The surface this binder covers is built mostly from beta strands, with nonpolar side chains lying between them and the neighboring helices, and with a serine-rich loop and several charged residues around the rim. It belongs to DnaJ homolog subfamily C member 17 from Cyphomyrmex costatus, and the sequence here may be just one domain of that protein.

Target sequence: MDAITQNLYGLLGVEPTASMPEIKKAYRKKALTCHPDKNPDNPRAAELFQELSRVLEILTDTNARVTYDQAIAARKQAKERVRQFDAKRKKLKEDLKTREEDLYKRSLEEYFLIYGDAAVLVISSTKKGSAMIEFEDKIAAETALIAEIGLAENPLKLRGLWDTQKRSTSAASSVNTLWKLRC

The starting design is a 93-residue minibinder: GREERRRRFEEFREEMRELFDEYDAEEYLIIREMKRRGVSPEAREEYRELEDELDRENQEIYDRYFPDSSSGTGIIFIHPPRYEFLLEEEEEE

Predicted structure:
């Protein structure tokens, strides 16, 4: 039972315009089918019974019901606005994200080229996504890791996966350099 | 042979991308809550636990595909920036 994706009125089988007596009647009817006394070894029935009881509390409290109805209406409006308003903007945002990812990949490739041939895989879909750099020559990777750890000004948080000594130490202002690489 | 090595690397890369897709989803939720409600001690701990779990699973996958240090692919992982940057930029009202 997923309260986020389901309507409280739907759980009781009533219309959103249902009166308080209709809500109470629907609760009693459904609660009889899942009551713990009639379903002693059924954890699914116990969960449903508890959920129905929470639904009753919300829908029979006037203030709680108004708040719920307003939240549902707002969610519907936001969903419809996204569908109707942002179709073109959503596509543009997706196109820009792909382009930003390609630029980030190329920047990393150019940055690490001095150590040797490498392939970059951008792993994370976020704005400054995590990445892996695969060097053809392990010595190049070792050199890059040591050289980058030794640079007080280099903020990249790096870890060589071949080394069980985990993370590299980086400068405190690593965020500022990542902004510069992004640009 | 050579084709077998390429297939192994592709499988490794795909498994890593799947792992990071899950990480991105969890990270997004934590960062979004931090932006909405501010950074709490609980949120900071949740973020650290996510990073630690990612590091463990990342290393486990690598070790499975490259069990000997002599098998020798030099792969460097770059972590995302820490959430502290976002907090500094969003202190304006």
């Amino acid at each position: 039972m997923d309260a986020i994706t389901q309507n409280l009125y739907g759980l009781l089988g009533v219309e959103p315009t249902a009166s308080m007596p209709e809500i109470k009647k629907a609760y009693r009817k459904k609660a009889l089918t899942c009551h713990p006394d009639k379903n002693p070894d059924n954890p699914r029935a116990a969960e449903l019974f508890q959920e129905l009881s929470r639904v009753l509390e919300i829908l029979t409290d006037t203030n709680a019901r108004v708040t719920y109805d307003q939240a549902i209406a707002a969610r519907k409006q936001a969903k419809e606005r996204v569908r109707q308003f942002d179709a073109k903007r959503k596509k543009l945002k997706e196109d820009l994200k792909t382009r930003e990812e390609d630029l980030y990949k190329r920047s990393l490739e150019e940055y690490f080229l001095i150590y040797g041939d490498a392939a970059v895989l951008v792993i994370s879909s976020t704005k400054k996504g995590s990445a892996m750099i695969e060097f053809e020559d392990k010595i190049a990777a070792e050199t890059a890791l040591i050289a980058e750890i030794g640079l007080a000004e280099n903020p990249l948080k790096l870890r060589g996966l071949w080394d069980t000594q985990k993370r590299s130490t980086s400068a405190a202002s690593s965020v500022n350099t990542l902004w510069k690489l992004r640009c | 042979g050579r084709e077998e090595r390429r297939r192994r690397f592709e499988e490794f890369r795909e498994e890593m991308r799947e792992l990071f897709d899950e990480y991105d989803a969890e990270e997004y939720l934590i960062i979004r809550e931090m932006k909405r409600r501010g950074v709490s001690p609980e949120a900071r701990e949740e973020y650290r636990e996510l990073e630690d779990e990612l590091d463990r699973e990342n290393q486990e996958i690598y070790d499975r595909y490259f069990p000997d240090s002599s098998s020798g692919t030099g792969i460097i992982f770059i972590h995302p920036p820490r959430y502290e940057f976002l907090l500094e930029e969003e202190e304006e009202e």

All the structures and changes in binding described here are computed, not measured. In the starting model, binder residues Ile75 to His79 form a strand whose backbone hydrogen-bonds to target strands on both sides, while the binder's first two helices lie against the surface nearby. Each candidate is made from the best design so far and compared with it.

The first candidate, P81A, is predicted to destabilize the complex. Binder Pro81 sits in the loop after the strand and rests against target Lys128. Alanine is smaller and restrains the backbone less, but the variant cannot be placed reliably on the target, so the cause is uncertain. The starting design stays.

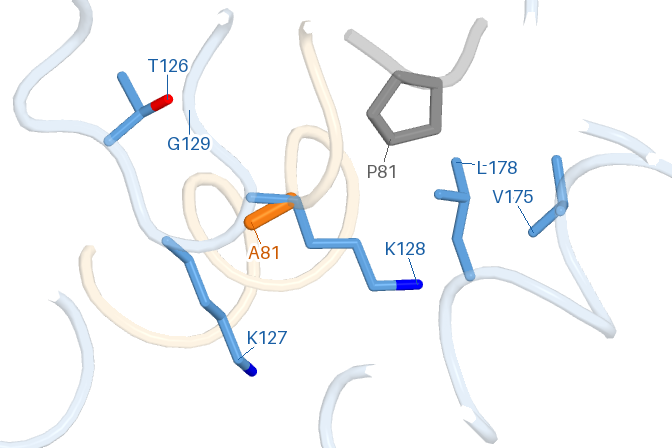
P81A laid onto the earlier pose, with the old side chain gray, the new one orange and target residues, including Lys127, Lys128 and Gly129, blue. Only one of the repeated predictions is pictured each time, with dashes for its possible hydrogen bonds; the text counts only contacts that most of the models share.

Together, E27N and D55S make a poorer binder in the prediction. Binder Glu27, in the first helix, only grazes target Thr126, whereas binder Asp55, in the second, forms a salt bridge with target Arg159. Serine cannot supply that charge, a plausible cost, although the replacements are not separated and the new pose is uncertain. Neither is kept.

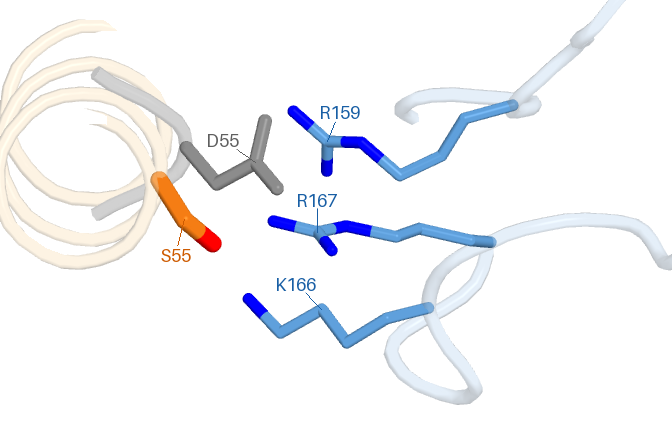
D55S laid onto the earlier pose, near target Arg159, Lys166 and Arg167.

The computed effect of I78D on binding is strongly unfavorable. Ile78, in the binder's strand, nestles against target Leu108, Ile133 and Leu158 while its backbone pairs with target Ala131. No dependable pose emerges for the aspartate, but burying a charge among such nonpolar residues would probably be expensive. Isoleucine remains.

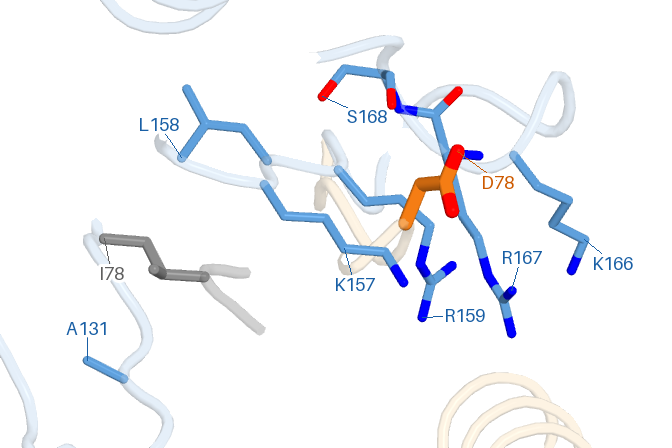
I78D laid onto the earlier pose, with target Ala131, Lys157, Leu158 and Arg159.

For R13N with Q59R, the prediction is a loss of affinity. Binder Arg13, in the first helix, touches target Leu121 and forms a salt bridge with target Glu134. Binder Gln59, in the second, hydrogen-bonds to target Arg159 and the Leu161 backbone. One replacement removes a complementary charge and the other may put like charges together. Either could matter, but the new contacts are unresolved. Both are dropped.

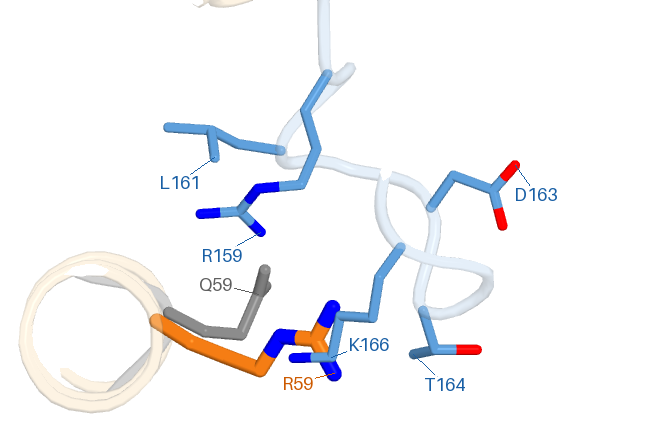
Q59R laid onto the earlier pose, with target Arg159, Leu161 and Asp163.

Predicted binding is impaired under F12R, F20D and G72A. The binder's first helix lays Phe12 against target Met132 and Phe20 against target Ser130, while its loop residue Gly72 just reaches target Lys138. Exchanging two aromatic rings for charges probably spoils the helix's nonpolar face, though without a trustworthy pose no single replacement can be blamed. None is kept.

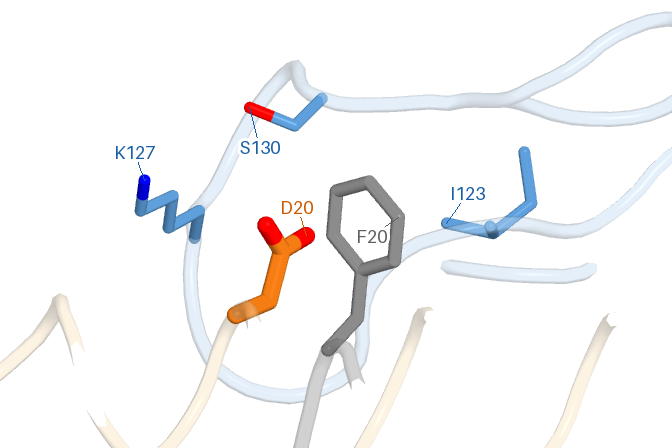
F20D with target Ile123, Lys127 and Ser130.

What I76M does to binding, in the model, is reduce it. Binder Ile76 pairs its backbone with target Ile133 and fits its side chain among target Phe135, Ala141, Leu145, Leu158 and Trp162. Methionine is also nonpolar, so the loss suggests that shape counts: isoleucine's beta branch suits a strand and may fit this pocket better. The variant's placement is uncertain, and the starting design stands.

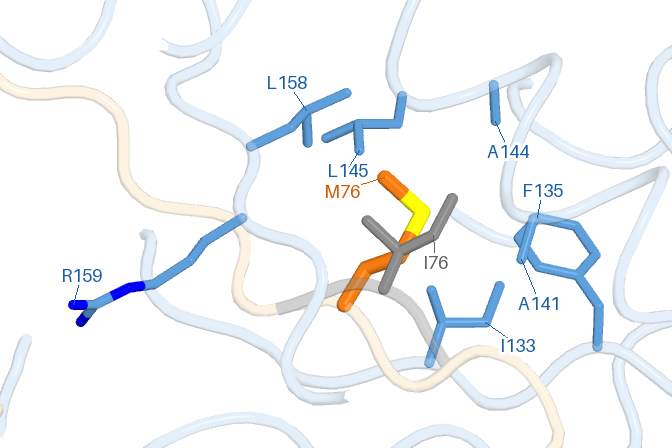
I76M with target Ile133, Phe135, Ala141, Leu145 and Leu158.

N58M is predicted to stabilize the complex. Binder Asn58, in the second helix, hydrogen-bonds to target Arg159 and touches target Leu161, whereas the methionine holds no consistent contact. The pose shifts, bringing binder Arg13 and Met16 against target Val122 and binder Arg17 against target Ser124, while binder Gln59 loses its hydrogen bonds. The gain may come from this reseating of the first helix, since the local contacts do not explain it. N58M is carried forward.

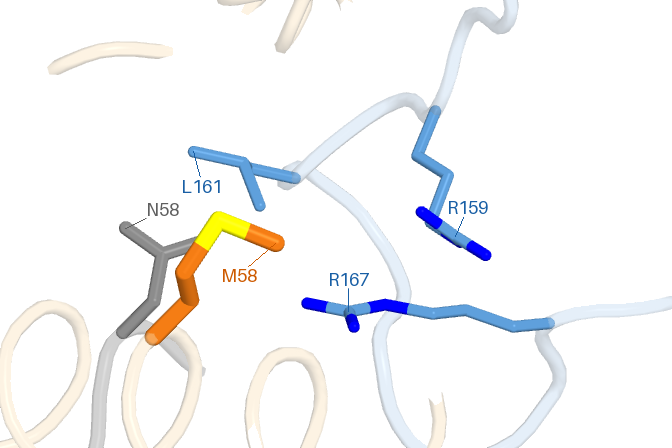
N58M with target Arg159, Leu161 and Arg167.

Relative to that design, G72I is expected to make a poorer binder. Gly72, in the loop before the binder's strand, has no stable contact, and isoleucine adds one with target Leu161. However, the pose moves: binder Arg5 gains a salt bridge with target Glu134, but binder Met16 and Phe20 leave target Val122, and binder Arg17 leaves target Ser124. The lost packing may outweigh the additions. Glycine stays.

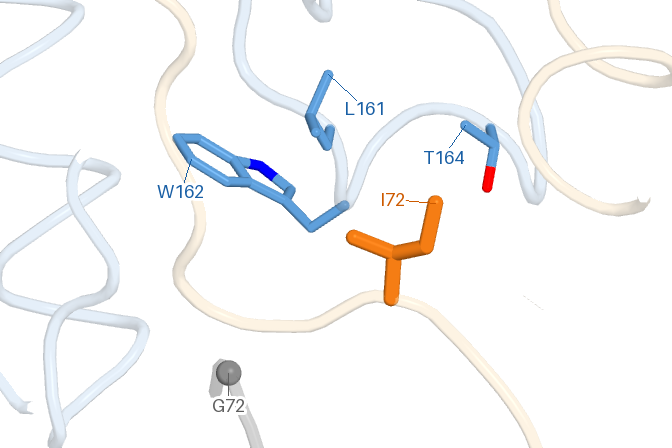
G72I, with the old binder laid onto the new pose, near target Leu161, Trp162 and Thr164.

The combination of D24Q, G74M and E84Y has an unfavorable predicted effect. Binder Asp24, in the first helix, hydrogen-bonds to target Ser124, Thr126 and Ser130, whose hydroxyls are natural partners for a carboxylate. Glutamine merely brushes that region. Binder Met74 keeps the glycine's backbone bond to target Phe135 and adds packing against target Lys138, Ala141 and Trp162, while binder position 84 has no lasting contact in either form. The pose shifts, and the lost hydrogen bonds are a likely but unisolated cause. All three are discarded.

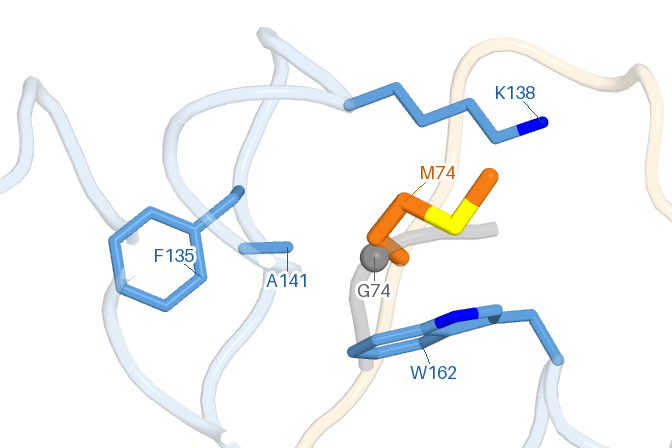
G74M with target Phe135, Lys138, Ala141 and Trp162.

For F9M with H79R, the predicted outcome is a gain of affinity. In the binder's first helix, Phe9 has no consistent contact and Met9 only skims target Leu121. In its strand, Arg79 keeps the backbone pairing with target Lys157, but loses histidine's hydrogen bond to target Ser130 and brings a positive charge near that lysine. These local changes do not explain the gain, although binder Gln59 does recover its bonds to target Arg159 and Leu161. Both replacements join the best design so far.

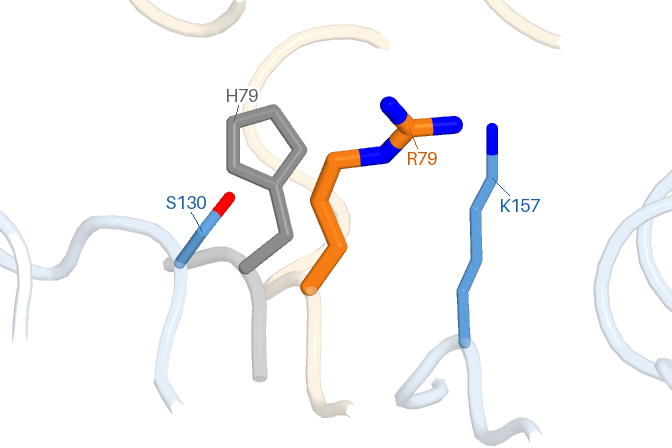
H79R with target Ser130 and Lys157.

Under R17K, modelled binding is about preserved. Binder Arg17 lightly touches target Glu101, Val122, Ile123 and Ser125. Lysine keeps the charge, leans on target Val122 and hydrogen-bonds to target Ser125, but contacts elsewhere are both gained and lost, perhaps evening things out. The replacement is not adopted.

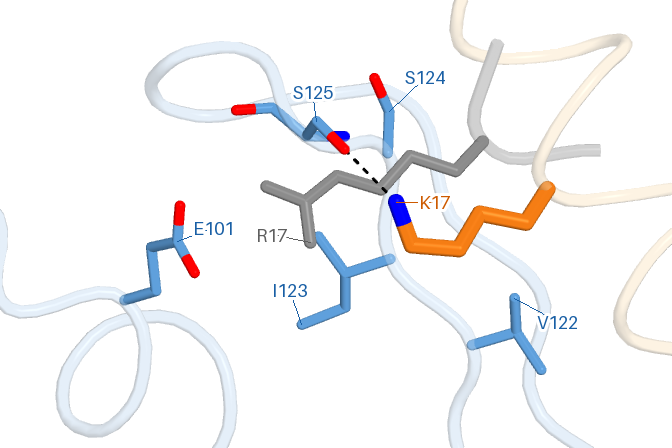
R17K with target Glu101 and Val122 through Ser125.

F20I does essentially nothing to predicted binding. Binder Phe20 now spreads across target Val122, Ser124, Ser130, Ala131 and Met132, and the smaller isoleucine reaches only the two serines. Binder Arg17 settles against target Val122, possibly compensating. The aromatic ring appears dispensable, but the best design so far is unchanged.

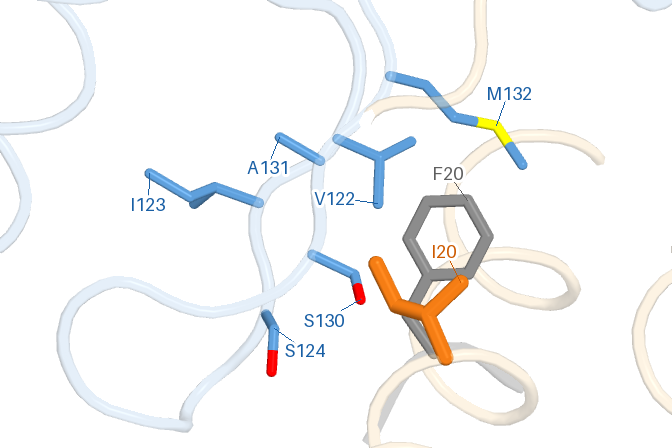
F20I with target Val122, Ser124, Ser130, Ala131 and Met132.

F85Q stabilizes the complex in the prediction. This position lies in the binder's third helix, and neither side chain holds a steady contact with the target. Elsewhere, hydrogen bonds appear from binder Arg17 to the target Ile123 backbone, from binder Thr73 to target Glu134, and from binder Arg82 to the target Lys127 backbone. The benefit is presumably indirect. Gln85 is carried forward.

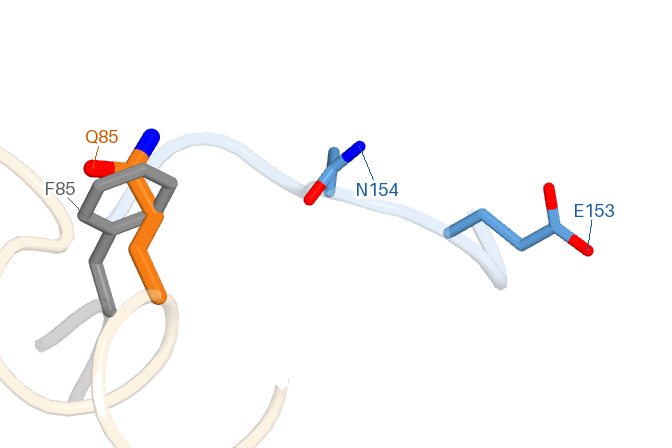
F85Q with target Glu153 and Asn154.

R13M with E88D is predicted to make a much poorer binder. Binder Arg13 lies against target Leu121 and Val122, and methionine lies against target Val120 and Val122 instead. Binder position 88, in the third helix, makes no regular contact either way. These contacts do not readily explain so large a loss. Both candidates that remove Arg13 fare badly, hinting that its charge matters, but each includes a second replacement. The pair is dropped.

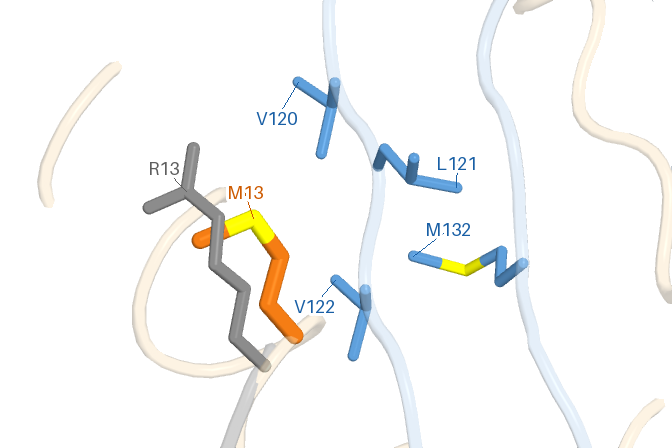
R13M with target Val120, Leu121, Val122 and Met132.

With R17K, F20M and P81A together, predicted binding is improved. Binder Lys17 keeps arginine's hydrogen bonds to target Ile123 and Ser125 and adds packing against target Val122. The flexible binder Met20 covers the same patch as phenylalanine. Binder Ala81 trades proline's contact with target Lys157 for packing against target Pro155 and Leu156 and a backbone hydrogen bond with Pro155, plausibly through the amide hydrogen that proline lacks. Binder Arg13 also regains its salt bridge with target Glu134. On earlier designs, P81A alone is unfavorable and R17K alone is neutral, so context may matter, and no one replacement earns the credit. All three are kept.

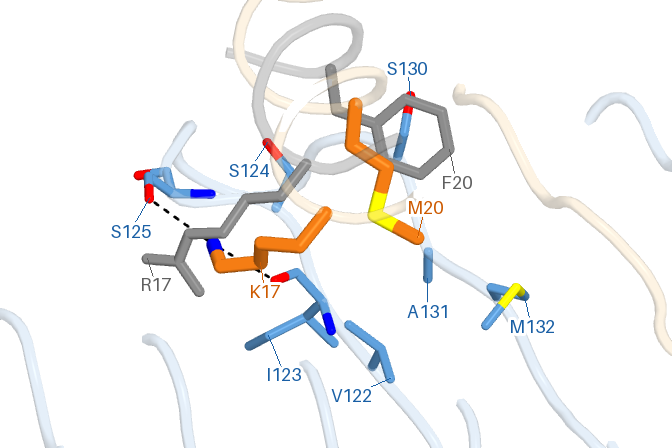
F20M and R17K with target Val122 through Ser125 and Ser130 through Met132.

That candidate is the best overall. It carries F9M, R17K, F20M, N58M, H79R, P81A and F85Q, has a confidently modelled interface, and is predicted to bind far better than the start.

Final sequence: GREERRRRMEEFREEMKELMDEYDAEEYLIIREMKRRGVSPEAREEYRELEDELDREMQEIYDRYFPDSSSGTGIIFIRPARYEQLLEEEEEE

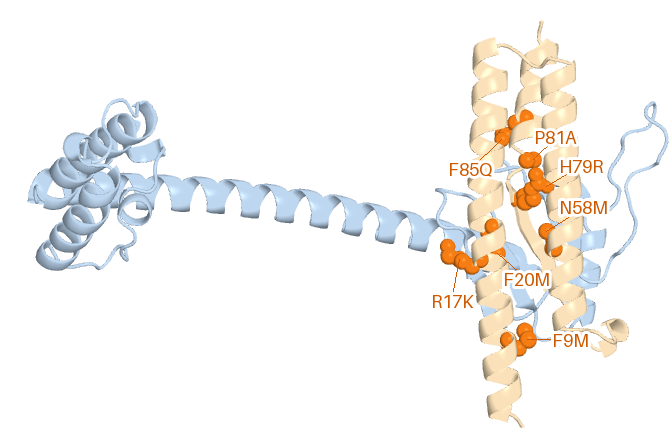
The final complex, with the target pale blue, the binder pale orange and side chains that differ from the start as orange spheres.

Against this target, the predictions favor a binder strand that pairs its backbone on both sides and places branched, nonpolar side chains at positions 76 and 78, against the surface around target Ile133 and Leu158. Arginine is accepted at binder position 79, and in the final context alanine at 81 extends the pairing.

Along the binder's first helix, they favor nonpolar residues at 12, 16 and 20 over target Met132, arginine at 13 near target Glu134, lysine or arginine at 17, and aspartate at 24 facing the target's hydroxyl-rich loop. In the second helix they favor aspartate at 55 and glutamine at 59 beside target Arg159, with methionine at 58, which ends up against target Arg159, Leu161 and Trp179. Glutamine is preferred to phenylalanine at binder position 85.

The predictions argue against aspartate at binder position 78 most clearly, and also against methionine at 76 and isoleucine at 72. Less directly, because the evidence comes from combined replacements, they discourage putting charges at 12 and 20 or removing them from 13, 24 and 55.